# Shaping a minibinder for RNA pyrophosphohydrolase

Our target was RNA pyrophosphohydrolase from Alphaproteobacteria.

Target sequence: MTDPSSLPYRPNVGAALFNHAGKILIARRLEHQAVLSHPWQLPQGGIDPGEDPAIAVMRELREEIGTNAAIILGSIAEWLSYDFPPEIRTSLGTRHRGQRQRWFALRFTGTDDLIRLDADAHQEFSAWRWADLAEIPALAVPFKRHIYERIARDFAVFAKPEGE

Starting binder sequence: MSEITLEEAVDAVKDILFKNLQVLLDMELSDEQRERLFSLSDDELIDVMHVAKIPGDTREEAEESFDELVEEARRARQ

Structure prediction before any mutation:
Amino acid sequence: MTDPSSLPYRPNVGAALFNHAGKILIARRLEHQAVLSHPWQLPQGGIDPGEDPAIAVMRELREEIGTNAAIILGSIAEWLSYDFPPEIRTSLGTRHRGQRQRWFALRFTGTDDLIRLDADAHQEFSAWRWADLAEIPALAVPFKRHIYERIARDFAVFAKPEGE
Amino acid sequence: MSEITLEEAVDAVKDILFKNLQVLLDMELSDEQRERLFSLSDDELIDVMHVAKIPGDTREEAEESFDELVEEARRARQ
């Protein structure tokens, strides 16, 4: 019998994308019949086997928001993890314990018209906006919230107009 | 004015929950995992909704949401 505590984490990356004014991009996940209580998130996605996390985050931006016109400003060096709720994991028999994530801060180098949510055949987001970094902890479901709190603390230095 | 049976309405709610769980977990779930979800009792489904916060903070709120979704599915015209 499989011991749930021995399940691997699924490797994942996330993007804290700041514009020239120091606002962060948030996007609303497509949802089926609007039952989710926390549909807004930062762009994020799985790392392909053998893929470098910095390469993965640029790929995820292009896939999810239609552009990777950005430069990396920094990253949280450690993997940040969250467990799936045990009730969901056991009821569905998930093959992962949860996700482990590398988080990158980036500066957007394009104009807003480059952001296209329908550029990939598998559209993931229905809306986007620039937001204050301080807003992001409230976006997260409880089991992910500690990650968004860490991002808001560690990347605060980038949440200001470019050149300050 | 339901056009579907109660069993069909509960199955529709299971489908909605399955799709929203994929969004919540940020991953595609397998056919096996779909089958597991569809085999749950109503009480087990409400427990899953509760921990997924769909919506509300208490189990009683999750049960109300389940009942509302079932009623909506029963009234659906296709």

Every structure and outcome here was computed, and none was measured at the bench.

## Helix 1 and the loop after it

The first mutant was V23G/D26F. Binder V23, in helix 1, rested against target R29 and L36, while D26, in the following loop, formed a salt bridge with target R29 and a backbone hydrogen bond to R10.

Predicted affinity rose, and this mutant became the parent. G23 only grazed the target, and F26 settled among target Q41, Q44, E64 and F125. Removing a negative charge near E64 may have helped, though this pair alone could not tell us which change mattered.

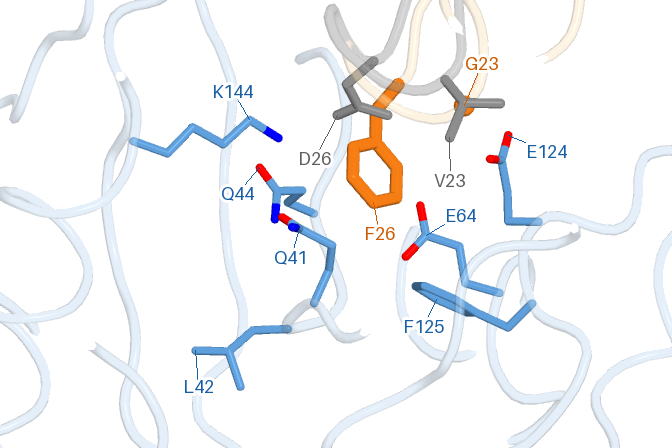
V23G/D26F near target Q41, Q44, E64 and F125, with old side chains in gray, new ones in orange and target residues in blue. Only one of the repeated predictions is pictured each time, with dashes for its possible hydrogen bonds; only those that persist from model to model count as bonds in the text.

Next, F26W enlarged the ring that lay against target Q41, Q44, E64 and F125. This was predicted to diminish binding sharply. The binder could not be placed reliably, so we can only infer that tryptophan was too bulky for the pocket.

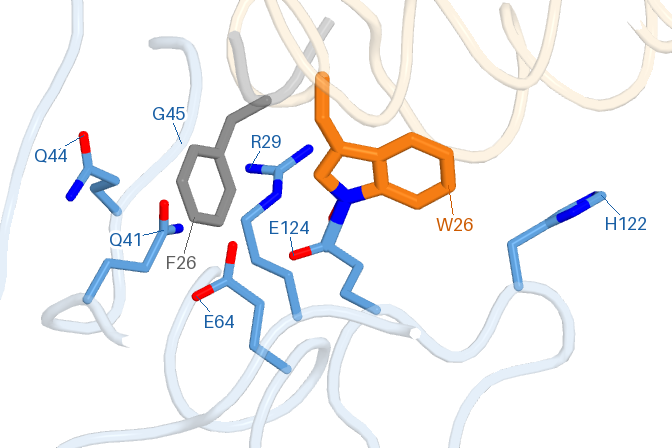
F26W beside target R29, Q41, Q44, E64 and E124.

## Along the helices

D47A/V51L took us to helix 3, where binder D47 just brushed target E87 and V51 sat against target P85, E87 and I88. The pair was computed to be strongly unfavorable, and no trustworthy complex emerged. The longer leucine may have fitted poorly, but its effect was entangled with the loss of the aspartate.

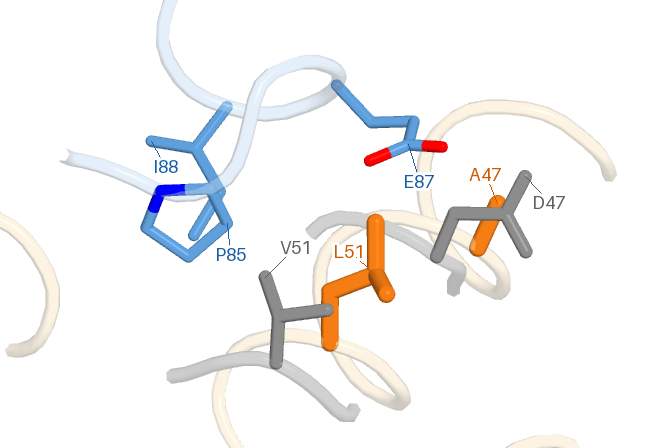
D47A/V51L with target P85, E87 and I88.

In L24I/L37K, two leucines changed. Binder L24 touched target R29, V141 and F143, with a backbone hydrogen bond to K144; L37, in helix 2, had started out against target L92. Predicted affinity fell steeply, leaving the binding mode uncertain. Branching next to the helix backbone, or a charge facing a hydrophobic patch, could each have been responsible.

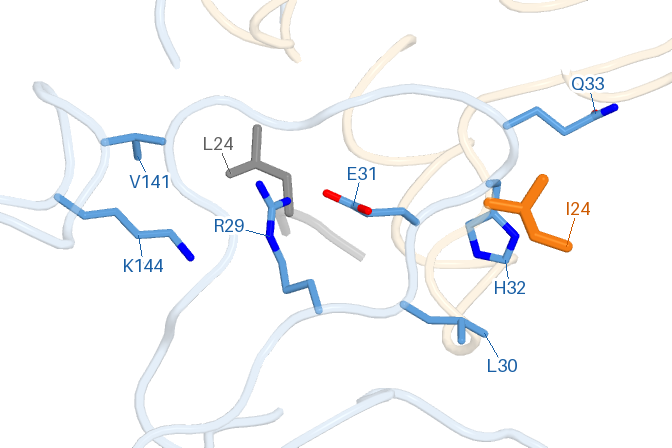
L24I laid onto the parent's pose, near target R29, V141 and K144.

I16L altered a helix 1 residue that met target Q33 and A34. Predicted affinity held about level, and the parent stayed. Leucine touched target H32 and Q33, and binder N20 gained a hydrogen bond to the backbone of target E31. Apparently either isomer could lie along this loop.

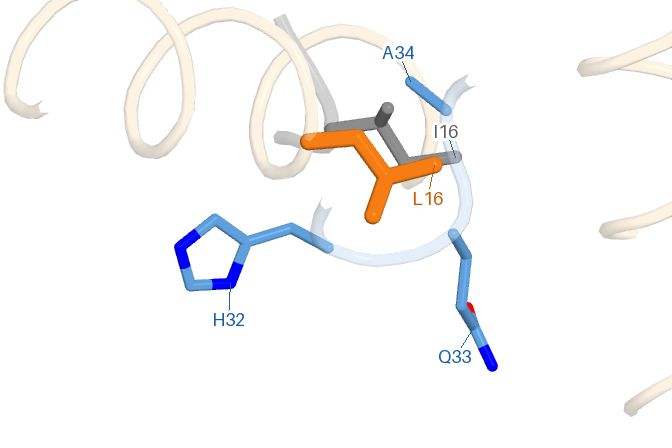
I16L alongside target H32, Q33 and A34.

## Around target S37 and V141

Then came Q33E/K53F. Binder Q33, in helix 2, leaned on target L92. Binder K53, in the loop after helix 3, hydrogen-bonded through its backbone to target S37 and lay against V141 and P142.

The mutant was inferior by the score. E33 touched target L92 and T94, while F53 kept the S37 bonds but traded target V141 and P142 for V35. Contacts shifted elsewhere too, with binder R36 losing its bond to the backbone of target T90. Perhaps a rigid ring could not follow lysine's path, although the new glutamate may also have contributed.

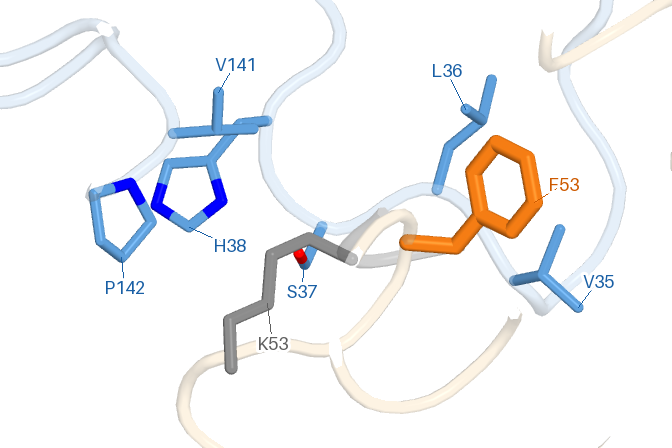
K53F among target V35, S37, V141 and P142.

L24F put a ring where binder leucine had met target R29, V141 and F143. It was predicted to diminish binding. Phenylalanine kept those neighbors and reached target I88, but its backbone bond to target K144 disappeared, and binder K53 lost touch with target P142. The extra bulk probably disturbed a close fit.

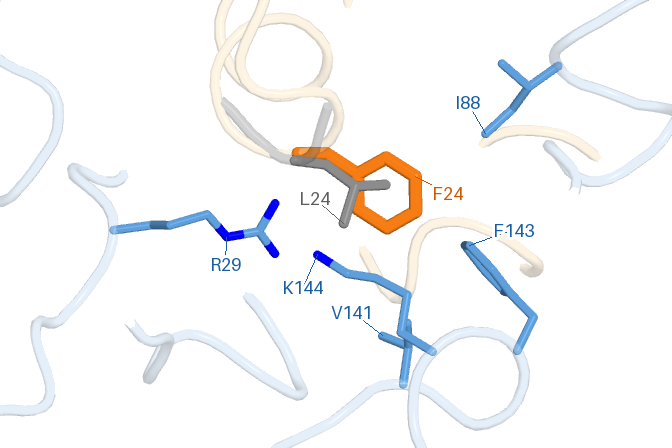
L24F with target R29, I88, V141, F143 and K144.

What about P55G? This proline, in the loop after helix 3, made only glancing contact with target V35 and S37. The change was computed to be favorable and was carried forward. G55 formed a backbone-to-backbone hydrogen bond with target V35, and the backbone of binder G23 gained one to target Q41. Glycine has flexibility and an amide hydrogen that proline lacks, and either could have helped the two loops pair.

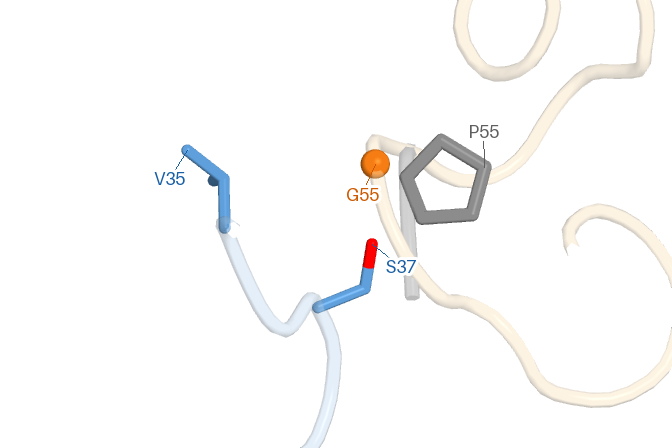
P55G next to target V35 and S37.

On that parent came G23A/K53M. Binder G23 had its backbone bond to target Q41, and K53 bonded to target S37 while touching H38, V141 and P142. Predicted affinity fell a long way, with no dependable structure to inspect. An added methyl might have crowded position 23, or lysine's charge might have mattered; we cannot separate the two.

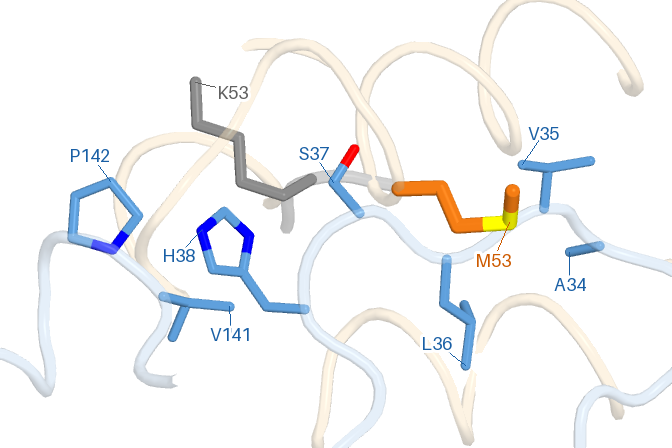
K53M superimposed on the parent's pose, near target S37, H38, V141 and P142.

## The target surface from F84 to G93

V51L was now made alone, at the helix 3 valine nestled against target P85, E87 and I88. It was far inferior by the score. Leucine no longer touched P85, binder L21 came away from target I88, and binder V48 from target E87. One extra carbon seemingly pushed the surfaces apart, which could also account for the D47A/V51L result.

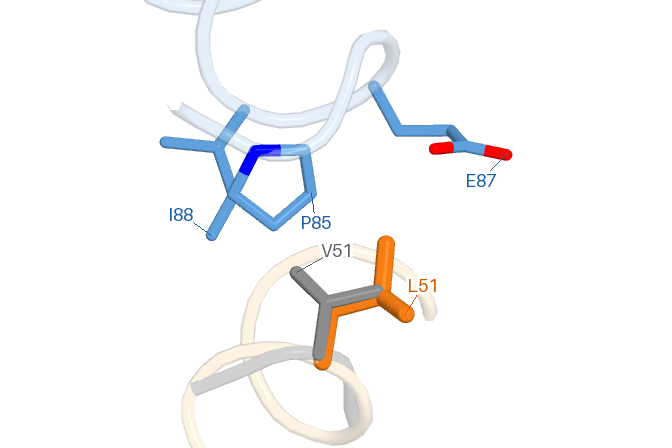
V51L against target P85, E87 and I88.

L25I/A52D changed helices 1 and 3 together. Binder L25 contacted target F84 and F143, with a backbone bond to Q99, while A52 skimmed target I88 and V141. The combination was predicted to diminish binding greatly and gave no credible arrangement. Burying aspartate beside hydrophobic residues is a plausible cause, though isoleucine's shape cannot be excluded.

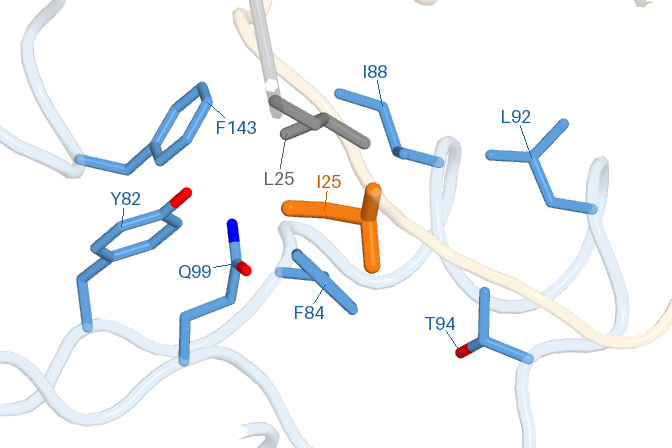
L25I overlaid on the parent's pose, with target Y82, F84, Q99 and F143.

R36G removed a helix 2 side chain that hydrogen-bonded to the backbone of target T90 and touched G93. It was computed to be roughly neutral and was not kept. Glycine scarcely reached target S91, but binder L37 gained a backbone bond there, while binder G23 lost its bond to target Q41. Gains and losses may have cancelled.

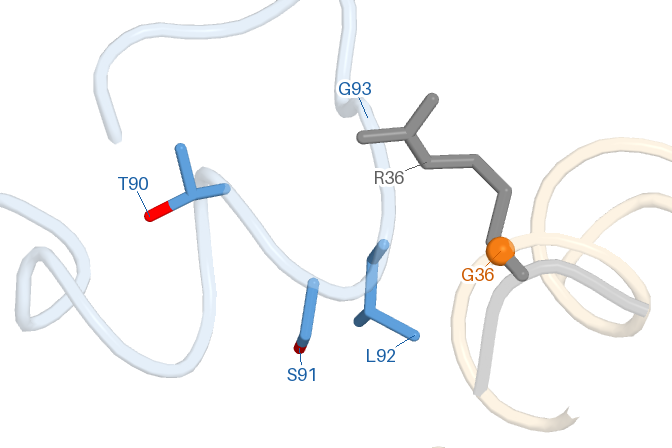
R36G near target T90, S91, L92 and G93.

L25F enlarged the binder leucine facing target F84 and F143. Predicted affinity hardly moved, so the parent remained. The ring added target Y82 and I88 to its neighbors, but binder L21 lost I88 and binder M27 lost F84. It seems largely to have taken over surface that other residues already covered.

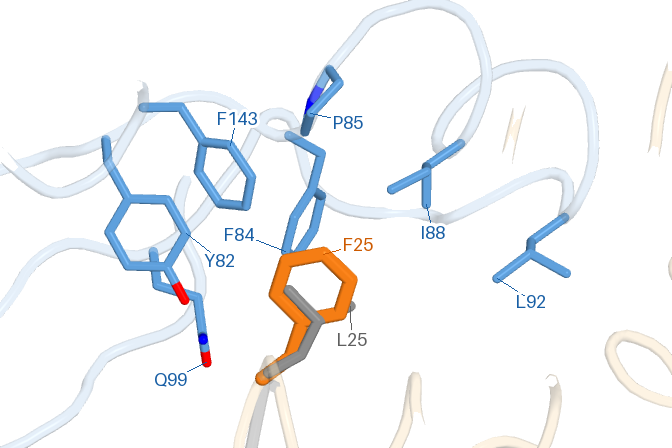
L25F among target Y82, F84, I88 and F143.

## The target's Q44 pocket and L92 patch

F26P replaced the binder ring lying among target Q41, Q44, E64 and F125. The change was computed to be unfavorable. Of those neighbors proline kept only Q44, with a backbone bond to target R10. Hydrogen bonds rearranged nearby: binder L25 gained bonds to target Y82 and K144, while binder N20 exchanged target R29 for H32. Proline's constrained backbone may have reshaped the loop.

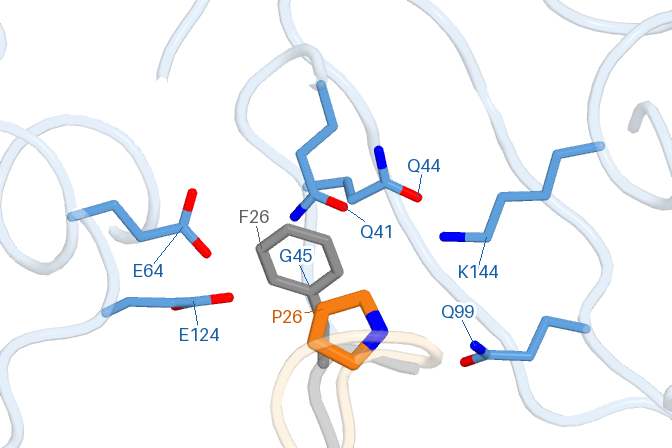
F26P beside target Q41, Q44, E64 and K144.

In helix 2, L37F changed a leucine that by now made only faint contact with target S91. It was predicted to boost binding, giving us a new parent. F37 pressed against target S91 and L92, and binder F18 also reached L92, although binder G23 lost its bond to target Q41. The larger side chain probably filled a gap.

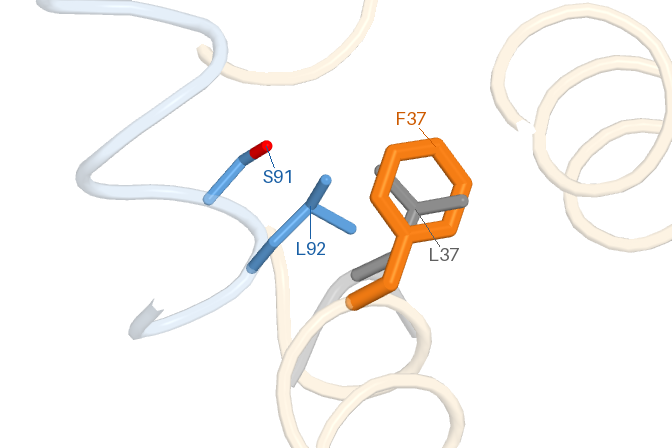
L37F with target S91 and L92.

F26D restored the starting aspartate where phenylalanine touched target Q41, Q44, E64 and F125 and bonded through its backbone to R10. Predicted affinity fell. Aspartate kept the R10 bond, hydrogen-bonded to target Q41 and formed a salt bridge with K144, but it sat close to target E64 and E124. Repulsion from those acids likely outweighed the new attractions.

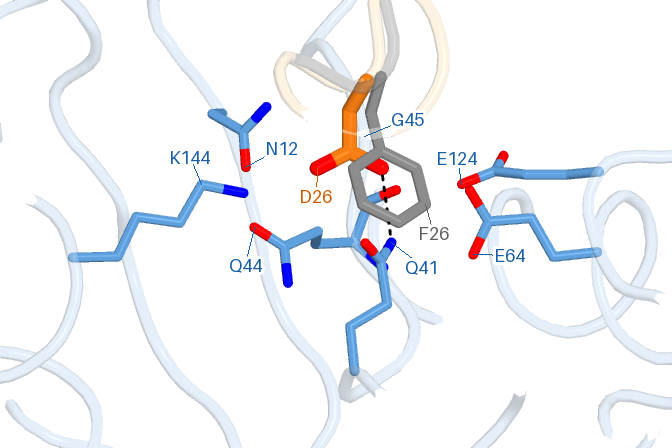
F26D near target Q41, E64, E124 and K144.

F26S put a small polar residue in place of that same ring, with its neighbors from target Q41 to F125. The mutant was about equal by the score, and phenylalanine stayed. Serine kept the bond to target R10, touched Q44 and hydrogen-bonded to its backbone. So the ring appeared dispensable, suggesting that its advantage over aspartate lay largely in being uncharged.

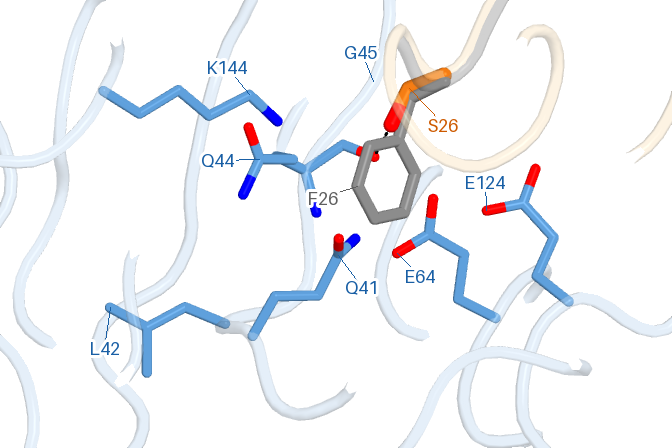
F26S with target Q41, Q44, G45 and E64.

## The whole interface

The best design carried V23G/D26F/L37F/P55G, and its predicted affinity was far above that of the start.

Final binder sequence: MSEITLEEAVDAVKDILFKNLQGLLFMELSDEQRERFFSLSDDELIDVMHVAKIGGDTREEAEESFDELVEEARRARQ

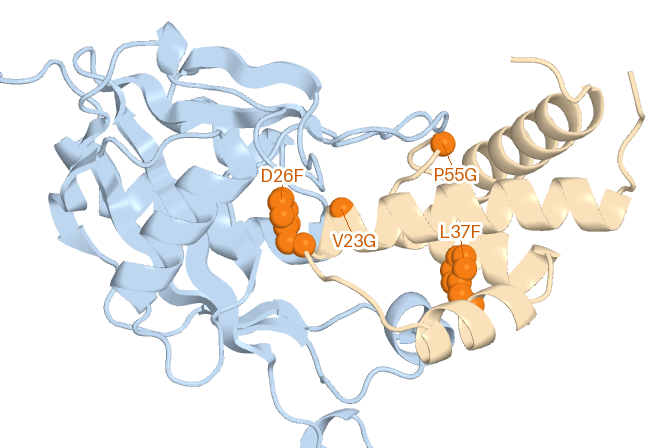
The final complex, with the target in pale blue, the binder in pale orange and side chains that differ from the start as orange spheres.

So what did this target want? The predictions favored closely fitted hydrophobic side chains: leucine at binder position 24 against target V141 and F143, and valine at 51 against target P85, E87 and I88. Enlarging either was unfavorable. Position 25 accepted leucine or phenylalanine beside target F84, while the loosely packed position 37 did better with phenylalanine reaching target L92.

In the binder's loops, they favored an uncharged residue at 26, either phenylalanine or serine, and glycine at 55 to pair with the backbone of target V35. Binder G23 and K53 also belonged to the best design, though neither was tested alone. At 26, the predictions argued against negative charge near target E64 and E124, the bulk of tryptophan and the rigidity of proline.